Scientist: The target is proline racemase, or possibly just one domain of it, and the binder is a 76-residue minibinder.

The target's sequence is MIYDAENTFLWQKDVASVGTGGIDSDVVYLGKGDAVQPLWLAVTVSAPLSDDATVTVETSEKETMAGKKTLGTFTLAKGERKLAAKLPVGVLGYVRVHVAAASGTLGAAKMNAVLVLDTDL

The starting binder's sequence is GPSEEEIRRYLRRNFRKSRKIFRKYYRKLRKNPDDQELFRKYKKLWRGHMRILRKKFPGVDHLELRLIMRKYLFED

In silico complex, binder last:
Amino acid sequence: MIYDAENTFLWQKDVASVGTGGIDSDVVYLGKGDAVQPLWLAVTVSAPLSDDATVTVETSEKETMAGKKTLGTFTLAKGERKLAAKLPVGVLGYVRVHVAAASGTLGAAKMNAVLVLDTDL
Amino acid sequence: GPSEEEIRRYLRRNFRKSRKIFRKYYRKLRKNPDDQELFRKYKKLWRGHMRILRKKFPGVDHLELRLIMRKYLFED
Repeated sequence: MIYDAENTFLWQKDVASVGTGGIDSDVVYLGKGDAVQPLWLAVTVSAPLSDDATVTVETSEKETMAGKKTLGTFTLAKGERKLAAKLPVGVLGYVRVHVAAASGTLGAAKMNAVLVLDTDL
Repeated sequence: GPSEEEIRRYLRRNFRKSRKIFRKYYRKLRKNPDDQELFRKYKKLWRGHMRILRKKFPGVDHLELRLIMRKYLFED
């Protein structure tokens, strides 16, 4: 659910034309350092994707994402509807996700990408 | 640093009117979750209030503040 909209990377995002070049999400501010409680990246789609979706978690000290570093990369496999992965360590303040198709396009679907607690999974 | 109770007291005294506005946005978005403009406004409302809260309690972990705010806004 959308209780805390600030923790939302993508909300009902149309990914039909997303290809190997991918898209960048909104930037989410988490503060520097790792959270005391584990955060999870939850990615859901409204329909099966046409290709595997690569979801890359990026972080920066700046809201512009200048000087970004990759924290981790996860795959929402073709045919699956949900990915849940622990947010990797090393957050520098700002975080976003980059979502790309492995080889083609993701196809007709809406995508949500949010940070949640264990209890929200 | 400040306790969760101290932060909750601040919210009760200062964000009471905001709580009603947040709940109104939440209800509208539940009825029409695809409304991108409404979601953008709701996110901006969250961001603005969290900036105030971070300024008031600068030593508190950002996620902790966000969770306390979420509880205040949506728990009876």

What is the site like?

Colleague: It is mostly loops. The target's stretch from I2 to T8 runs through it, flanked by W11, Q12, D26, Y29 and L39, and the binder meets it chiefly with helices 2 and 3. All the structures and binding effects here are computed, not measured.

Scientist: Each candidate is compared with its parent, the best design so far. Take R66K, in helix 3. The arginine forms salt bridges with target D4 and E6, and hydrogen bonds with N7 and the Y29 backbone. How does the mutation alter the interaction?

Colleague: The predicted interaction is enhanced, so this becomes the parent. Lysine keeps the E6 bridge and the hydrogen bonds but lets go of D4, while binder R54 loses its own bridge to E6. Fewer contacts hardly explain a gain, though the slimmer cation may fit this polar spot more easily.

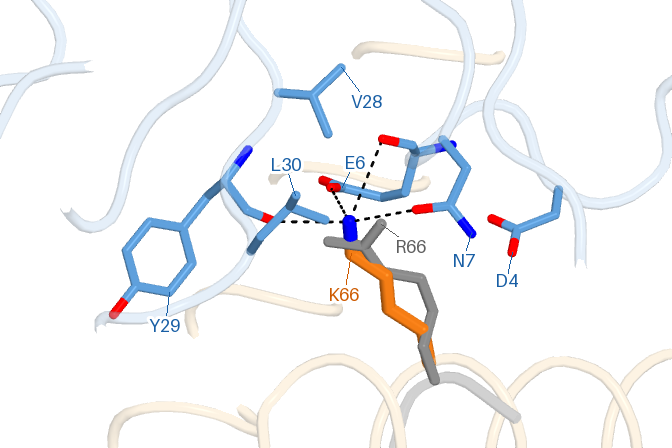
R66K beside target D4, E6, N7 and Y29, with the old side chain gray, the new one orange and target residues blue. Only one of the repeated predictions is pictured each time, with dashes for its possible hydrogen bonds; only those that persist from model to model count as bonds in the text.

Scientist: Binder W46, in helix 2, lies along target Y3 through E6 and hydrogen-bonds to the Y3 backbone. Is the binder improved by W46F?

Colleague: It appears not; predicted binding worsens. Phenylalanine reaches only D4 and E6. Its smaller ring covers less of the loop and has no NH to donate, which probably accounts for the loss.

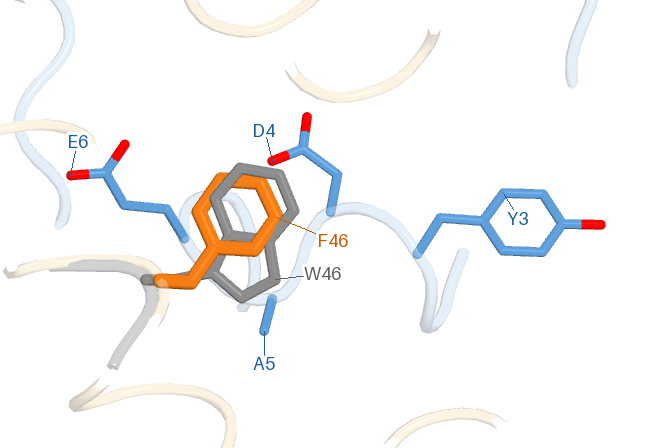
W46F with target Y3, D4, A5 and E6.

Scientist: Assume L29F/R54Q is introduced. Binder L29, in helix 1, grazes target I2, and R54, in helix 2, rests against target Y29. Is binding predicted to drop?

Colleague: Yes, sharply. The phenylalanine contacts I2 and W11, the glutamine has no lasting partner, and binder D34 loses its links to target Q12 and K110. Added bulk at 29 or lost reach at 54 could be responsible; this candidate cannot separate them.

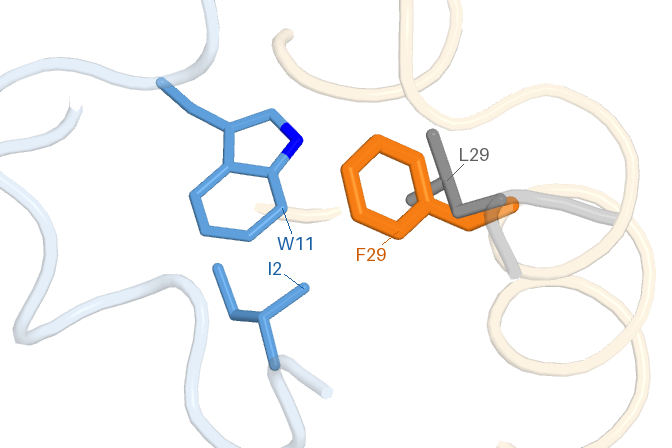
L29F with target I2 and W11.

Scientist: Binder L63, in helix 3, sits against target L39. After L63A, does the binder bind more or less avidly?

Colleague: Much less avidly, the prediction suggests. Alanine only brushes target A35, and binder D34 again loses its partners. A methyl group is probably too short to fill the hydrophobic space beside target L39.

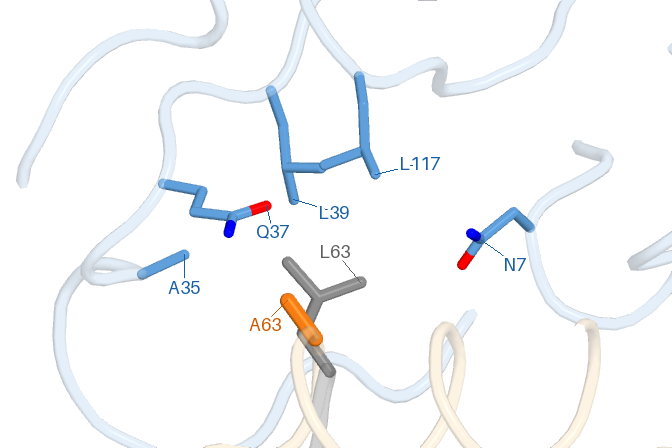
L63A with target A35, L39 and L117.

Scientist: Back to binder R54 and its contact with target Y29. What does R54Y alone do to the interaction?

Colleague: The modelled interaction is greatly diminished. Tyrosine makes only glancing contact with target E6 and Y29. A long, flexible cation may suit a spot between an acid and an aromatic ring better than a rigid, neutral side chain.

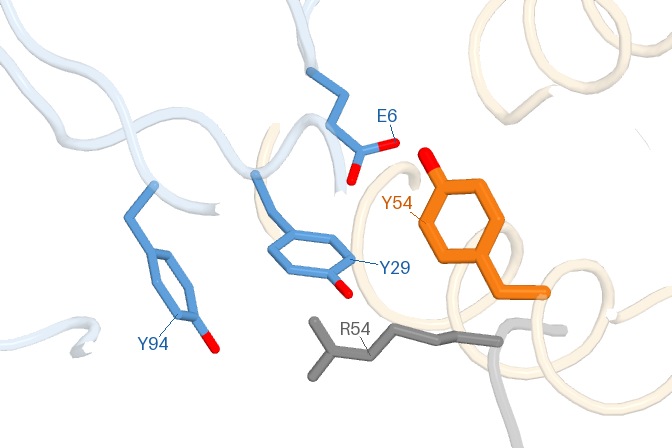
R54Y with target E6, Y29 and Y94.

Scientist: Binder R47, in helix 2, just skims target E6 and V27. Is R47N an improvement?

Colleague: Apparently not; computed binding weakens. Asparagine still skims E6, but binder W46 loses its hydrogen bond and D34 its salt bridge. With target E6 and E63 nearby, the arginine's charge may matter more than its light contacts suggest.

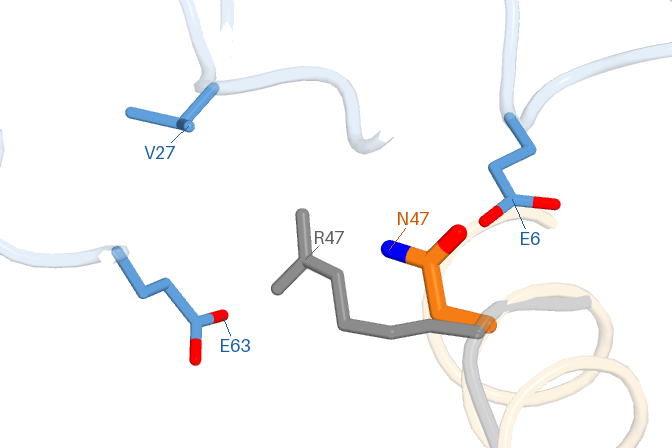
R47N with target E6, V27 and E63.

Scientist: Binder F39, in helix 2, nestles among target I2, A5, T8 and W11. With F39R, should we expect binding to drop?

Colleague: Yes, it is predicted to drop steeply. No reliable bound arrangement emerges, so I can't describe new contacts. Burying a charge in this largely nonpolar patch is likely to be costly.

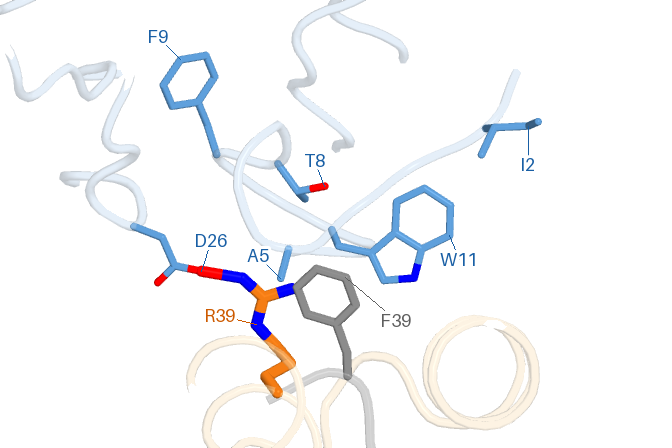
F39R with target I2, A5, T8 and W11.

Scientist: Binder D34, in a loop, hydrogen-bonds to target Q12 and pairs with K110. Is binding more or less avid after D34G?

Colleague: Apparently neither; predicted binding looks about the same, and the parent stays. Glycine retains only a faint contact with Q12, while binder L63 picks up target A35. The aspartate's bonds seem dispensable, perhaps because water competes well for them.

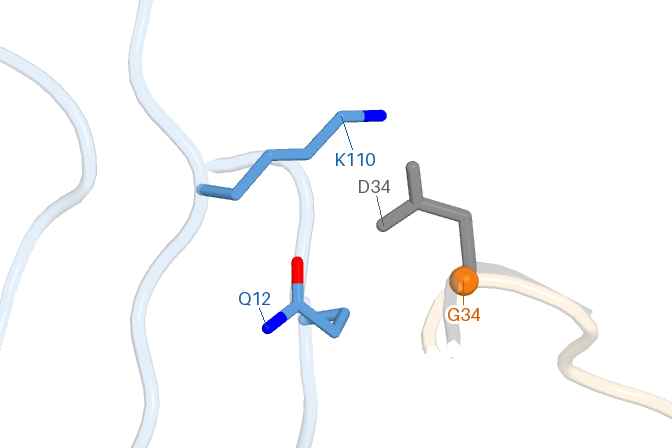
D34G with target Q12 and K110.

Scientist: Binder R70, in helix 3, leans on target Y3, and in the starting design it also pairs with D120. How does R70A change the interaction?

Colleague: It is greatly diminished in the prediction, with no trustworthy placement of the binder. Alanine presumably lacks both the length to cover Y3 and the charge to complement the acids nearby.

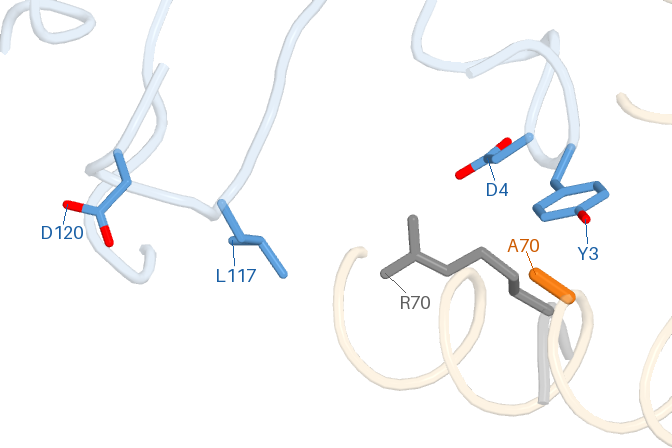
R70A with target Y3, D4, L117 and D120.

Scientist: The parent still has D34, bonded to target Q12 and K110. Does D34K improve the binder?

Colleague: It appears not; modelled binding worsens. Lysine hardly reaches Q12, and binder F39 slips off target I2, although R47 gains a bridge to target E63. Since glycine is tolerated, the likelier problem is placing a positive charge near target K110.

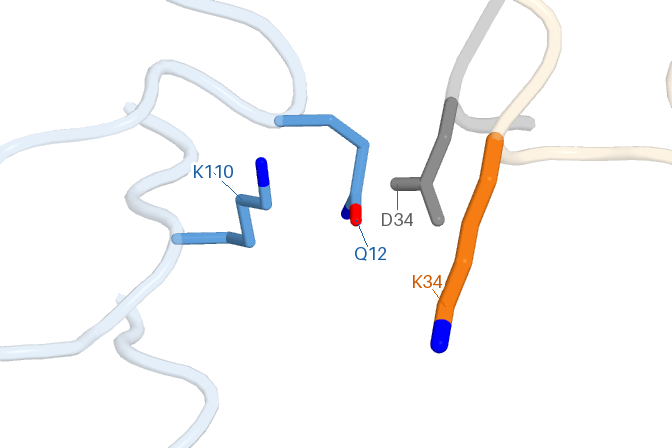
D34K with target Q12 and K110.

Scientist: Suppose binder R70, lying against target Y3, is changed by R70G. Is binding predicted to fall?

Colleague: Yes, a long way, and the binder's position is again uncertain. Glycine can destabilize a helix, but helix-friendly alanine also fares badly, so loss of the arginine side chain is the simpler explanation.

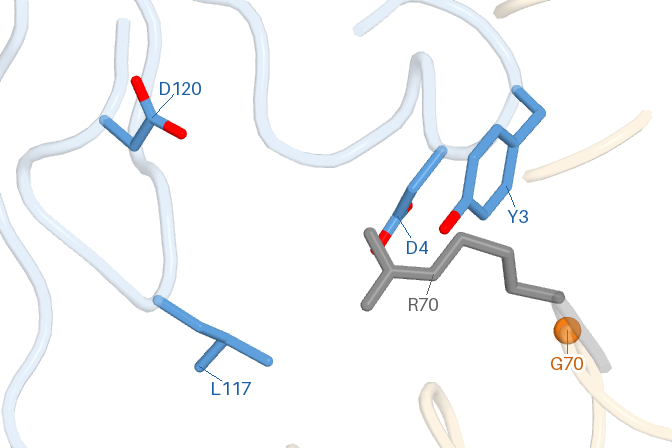
R70G with target Y3, D4, L117 and D120.

Scientist: What about R47Y, replacing the binder arginine that lightly contacts target E6 and V27? More avid or less?

Colleague: Far less avid, by the prediction, and no dependable complex forms. Asparagine and tyrosine both remove a positive charge near target acids. The ring may add crowding, though that is a guess.

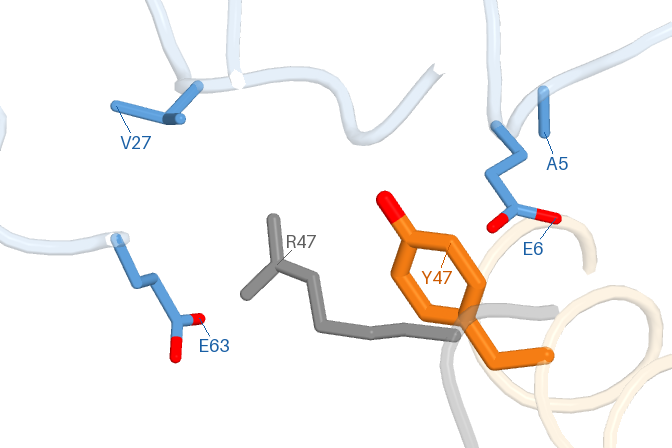
R47Y with target E6, V27 and E63.

Scientist: Consider D34G/Y42M. Binder D34 engages target Q12 and K110, while Y42, in helix 2, contacts A5 and hydrogen-bonds to the Y3 backbone. How does the pair alter the interaction?

Colleague: The predicted interaction is essentially unaltered, so neither mutation is kept. Glycine grazes Q12 and methionine grazes A5. Binder W46 loses its hold on target Y3, while R47, L63 and K66 find new contacts that may compensate. As D34G alone is neutral, Y42 seems replaceable too.

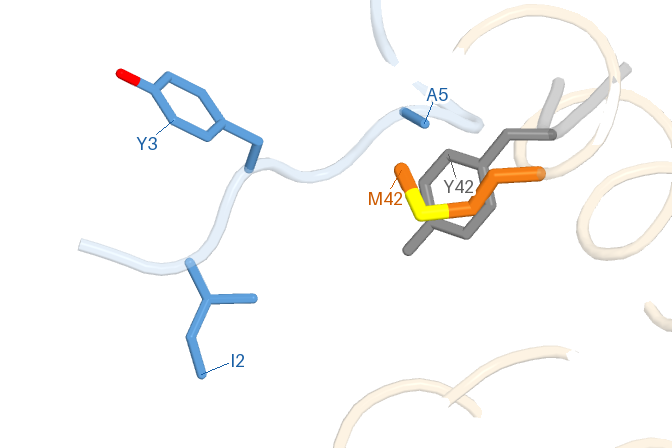
Y42M with target I2, Y3 and A5.

Scientist: In helix 3, binder L63 touches target L39, and F74 touches Y3. Is the binder improved by L63M/F74Y?

Colleague: It appears so; predicted binding strengthens, and this becomes the parent. Methionine keeps target L39 and also reaches N7, while tyrosine stays against Y3. Binder K43 loses its bridge to target D26. Methionine's flexible reach may help, but the credit can't be assigned to either mutation.

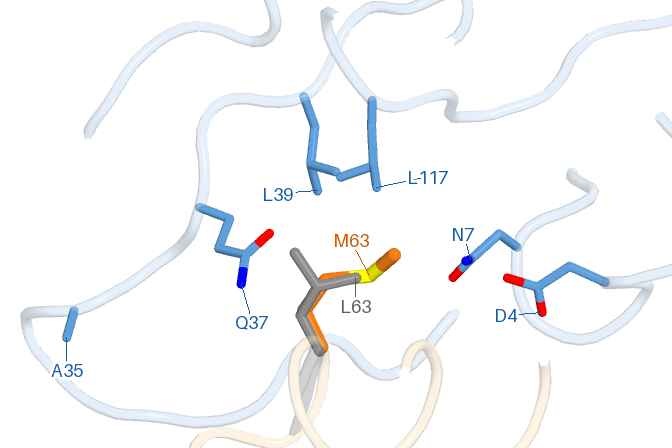
L63M with target N7, L39 and L117.

Scientist: Binder H62, in helix 3, lies against target Y29 and L30. Assume H62D is introduced. Is a drop predicted?

Colleague: Yes, binding is expected to drop. Aspartate keeps only L30, and binder L29 loses target I2, though R54 regains its bridge to E6. A small anion is probably a poorer neighbor for target Y29 than the histidine ring.

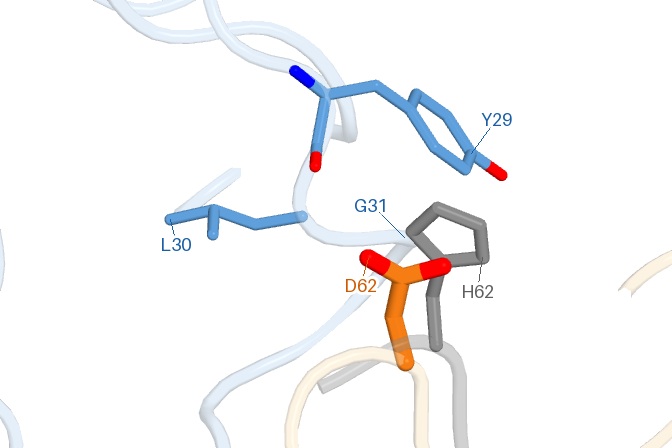
H62D with target Y29, L30 and G31.

Scientist: Binder M63 now contacts target N7 and L39. After M63W, is binding more or less avid?

Colleague: Much less avid, according to the prediction. Yet tryptophan keeps those contacts and adds target L30, L115 and L117, so the contacts alone don't explain it. Taken with the alanine result, this suggests a space suited to a medium-sized side chain, where a large, rigid ring fits only with strain.

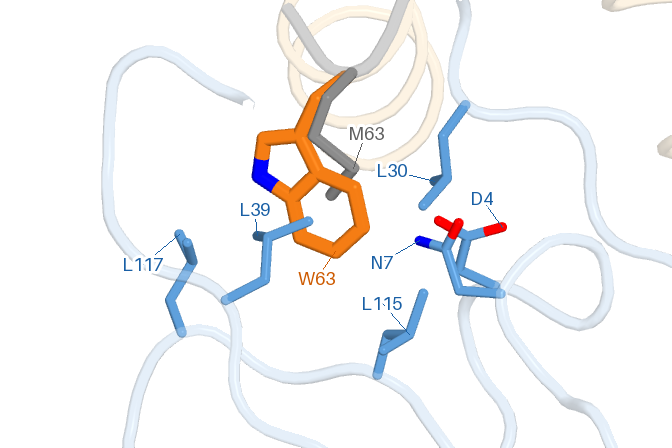
M63W with target N7, L30, L39, L115 and L117.

Scientist: Binder L29 rests on target I2. What does L29Y do to the interaction?

Colleague: The computed interaction is greatly diminished. Tyrosine leaves I2 to lie against target W11 and hydrogen-bond with it, while binder W46 loses target Y3 and K66 loses its packing with N7. An aromatic ring here may push the binder out of position, which would also fit the poor result for L29F/R54Q.

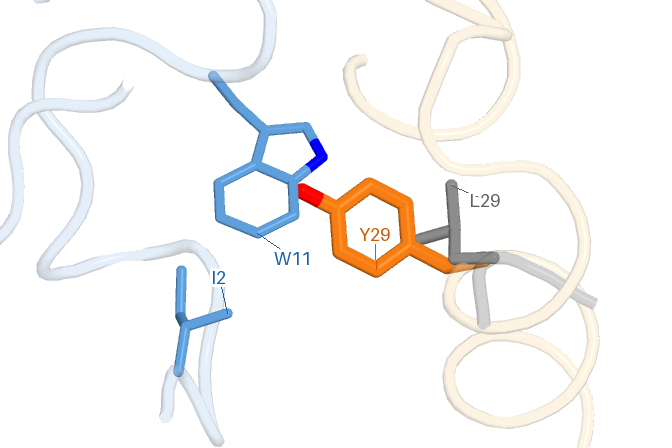
L29Y with target I2 and W11.

Scientist: Binder E37, in helix 2, has no persistent contact with the target. Does E37K improve the binder?

Colleague: It appears so; predicted binding rises, and the mutation is kept. Lysine has no steady partner either, but binder R40 and K43 now form salt bridges with target D26, and R51 with target E63. The effect is probably indirect: reversing the charge may free neighboring cations and increase attraction to an acidic surface.

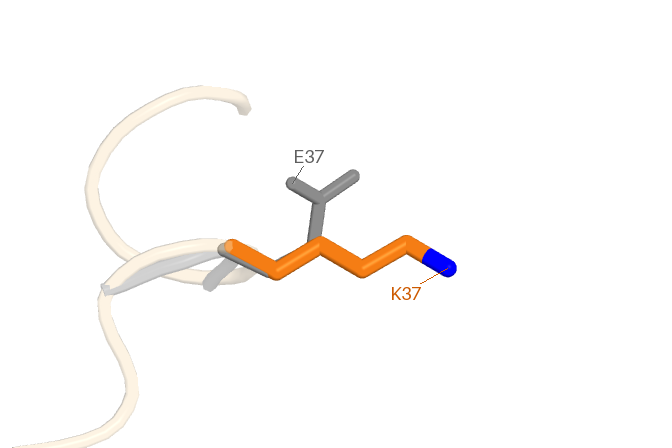
E37K, with no target residue close enough to be drawn.

Scientist: Which design comes out best overall?

Colleague: The one carrying E37K/L63M/R66K/F74Y. It is predicted to bind far better than the starting design, and its modelled interface is a confident one.

Its sequence is GPSEEEIRRYLRRNFRKSRKIFRKYYRKLRKNPDDQKLFRKYKKLWRGHMRILRKKFPGVDHMELKLIMRKYLYED

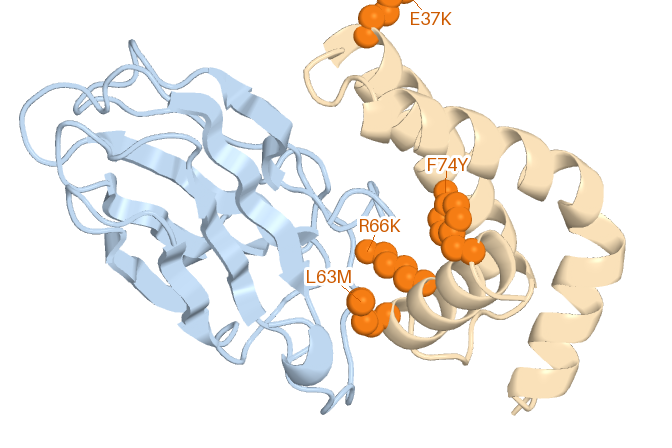
The whole final complex, with the target pale blue, the binder pale orange and side chains that differ from the start as orange spheres.

Scientist: So what does this target want from a binder?

Colleague: The predictions favor nonpolar contact along the target's N-terminal loop, surrounded by positive charge. On the binder, that means phenylalanine at 39 against target I2, A5 and W11, tryptophan at 46 along Y3 through E6, and leucine at 29 beside I2. Position 63 suits a medium-sized hydrophobic residue against target L39, with methionine favored in combination with tyrosine at 74. Histidine at 62 suits target Y29.

For charge, they favor lysine at 66 facing target E6 and N7, arginine at 70 by Y3 and D120, arginines at 47 and 54, and lysine over glutamate at 37. Binder positions 34 and 42 look more forgiving.

They disfavor a charge at 39, an acid at 62, aromatic rings at 29, 47 or 54, a very small or very large residue at 63, and a shortened side chain at 70. Positive charge also needs placing with care: it appears welcome near the target's acids, but not at binder position 34, facing target K110.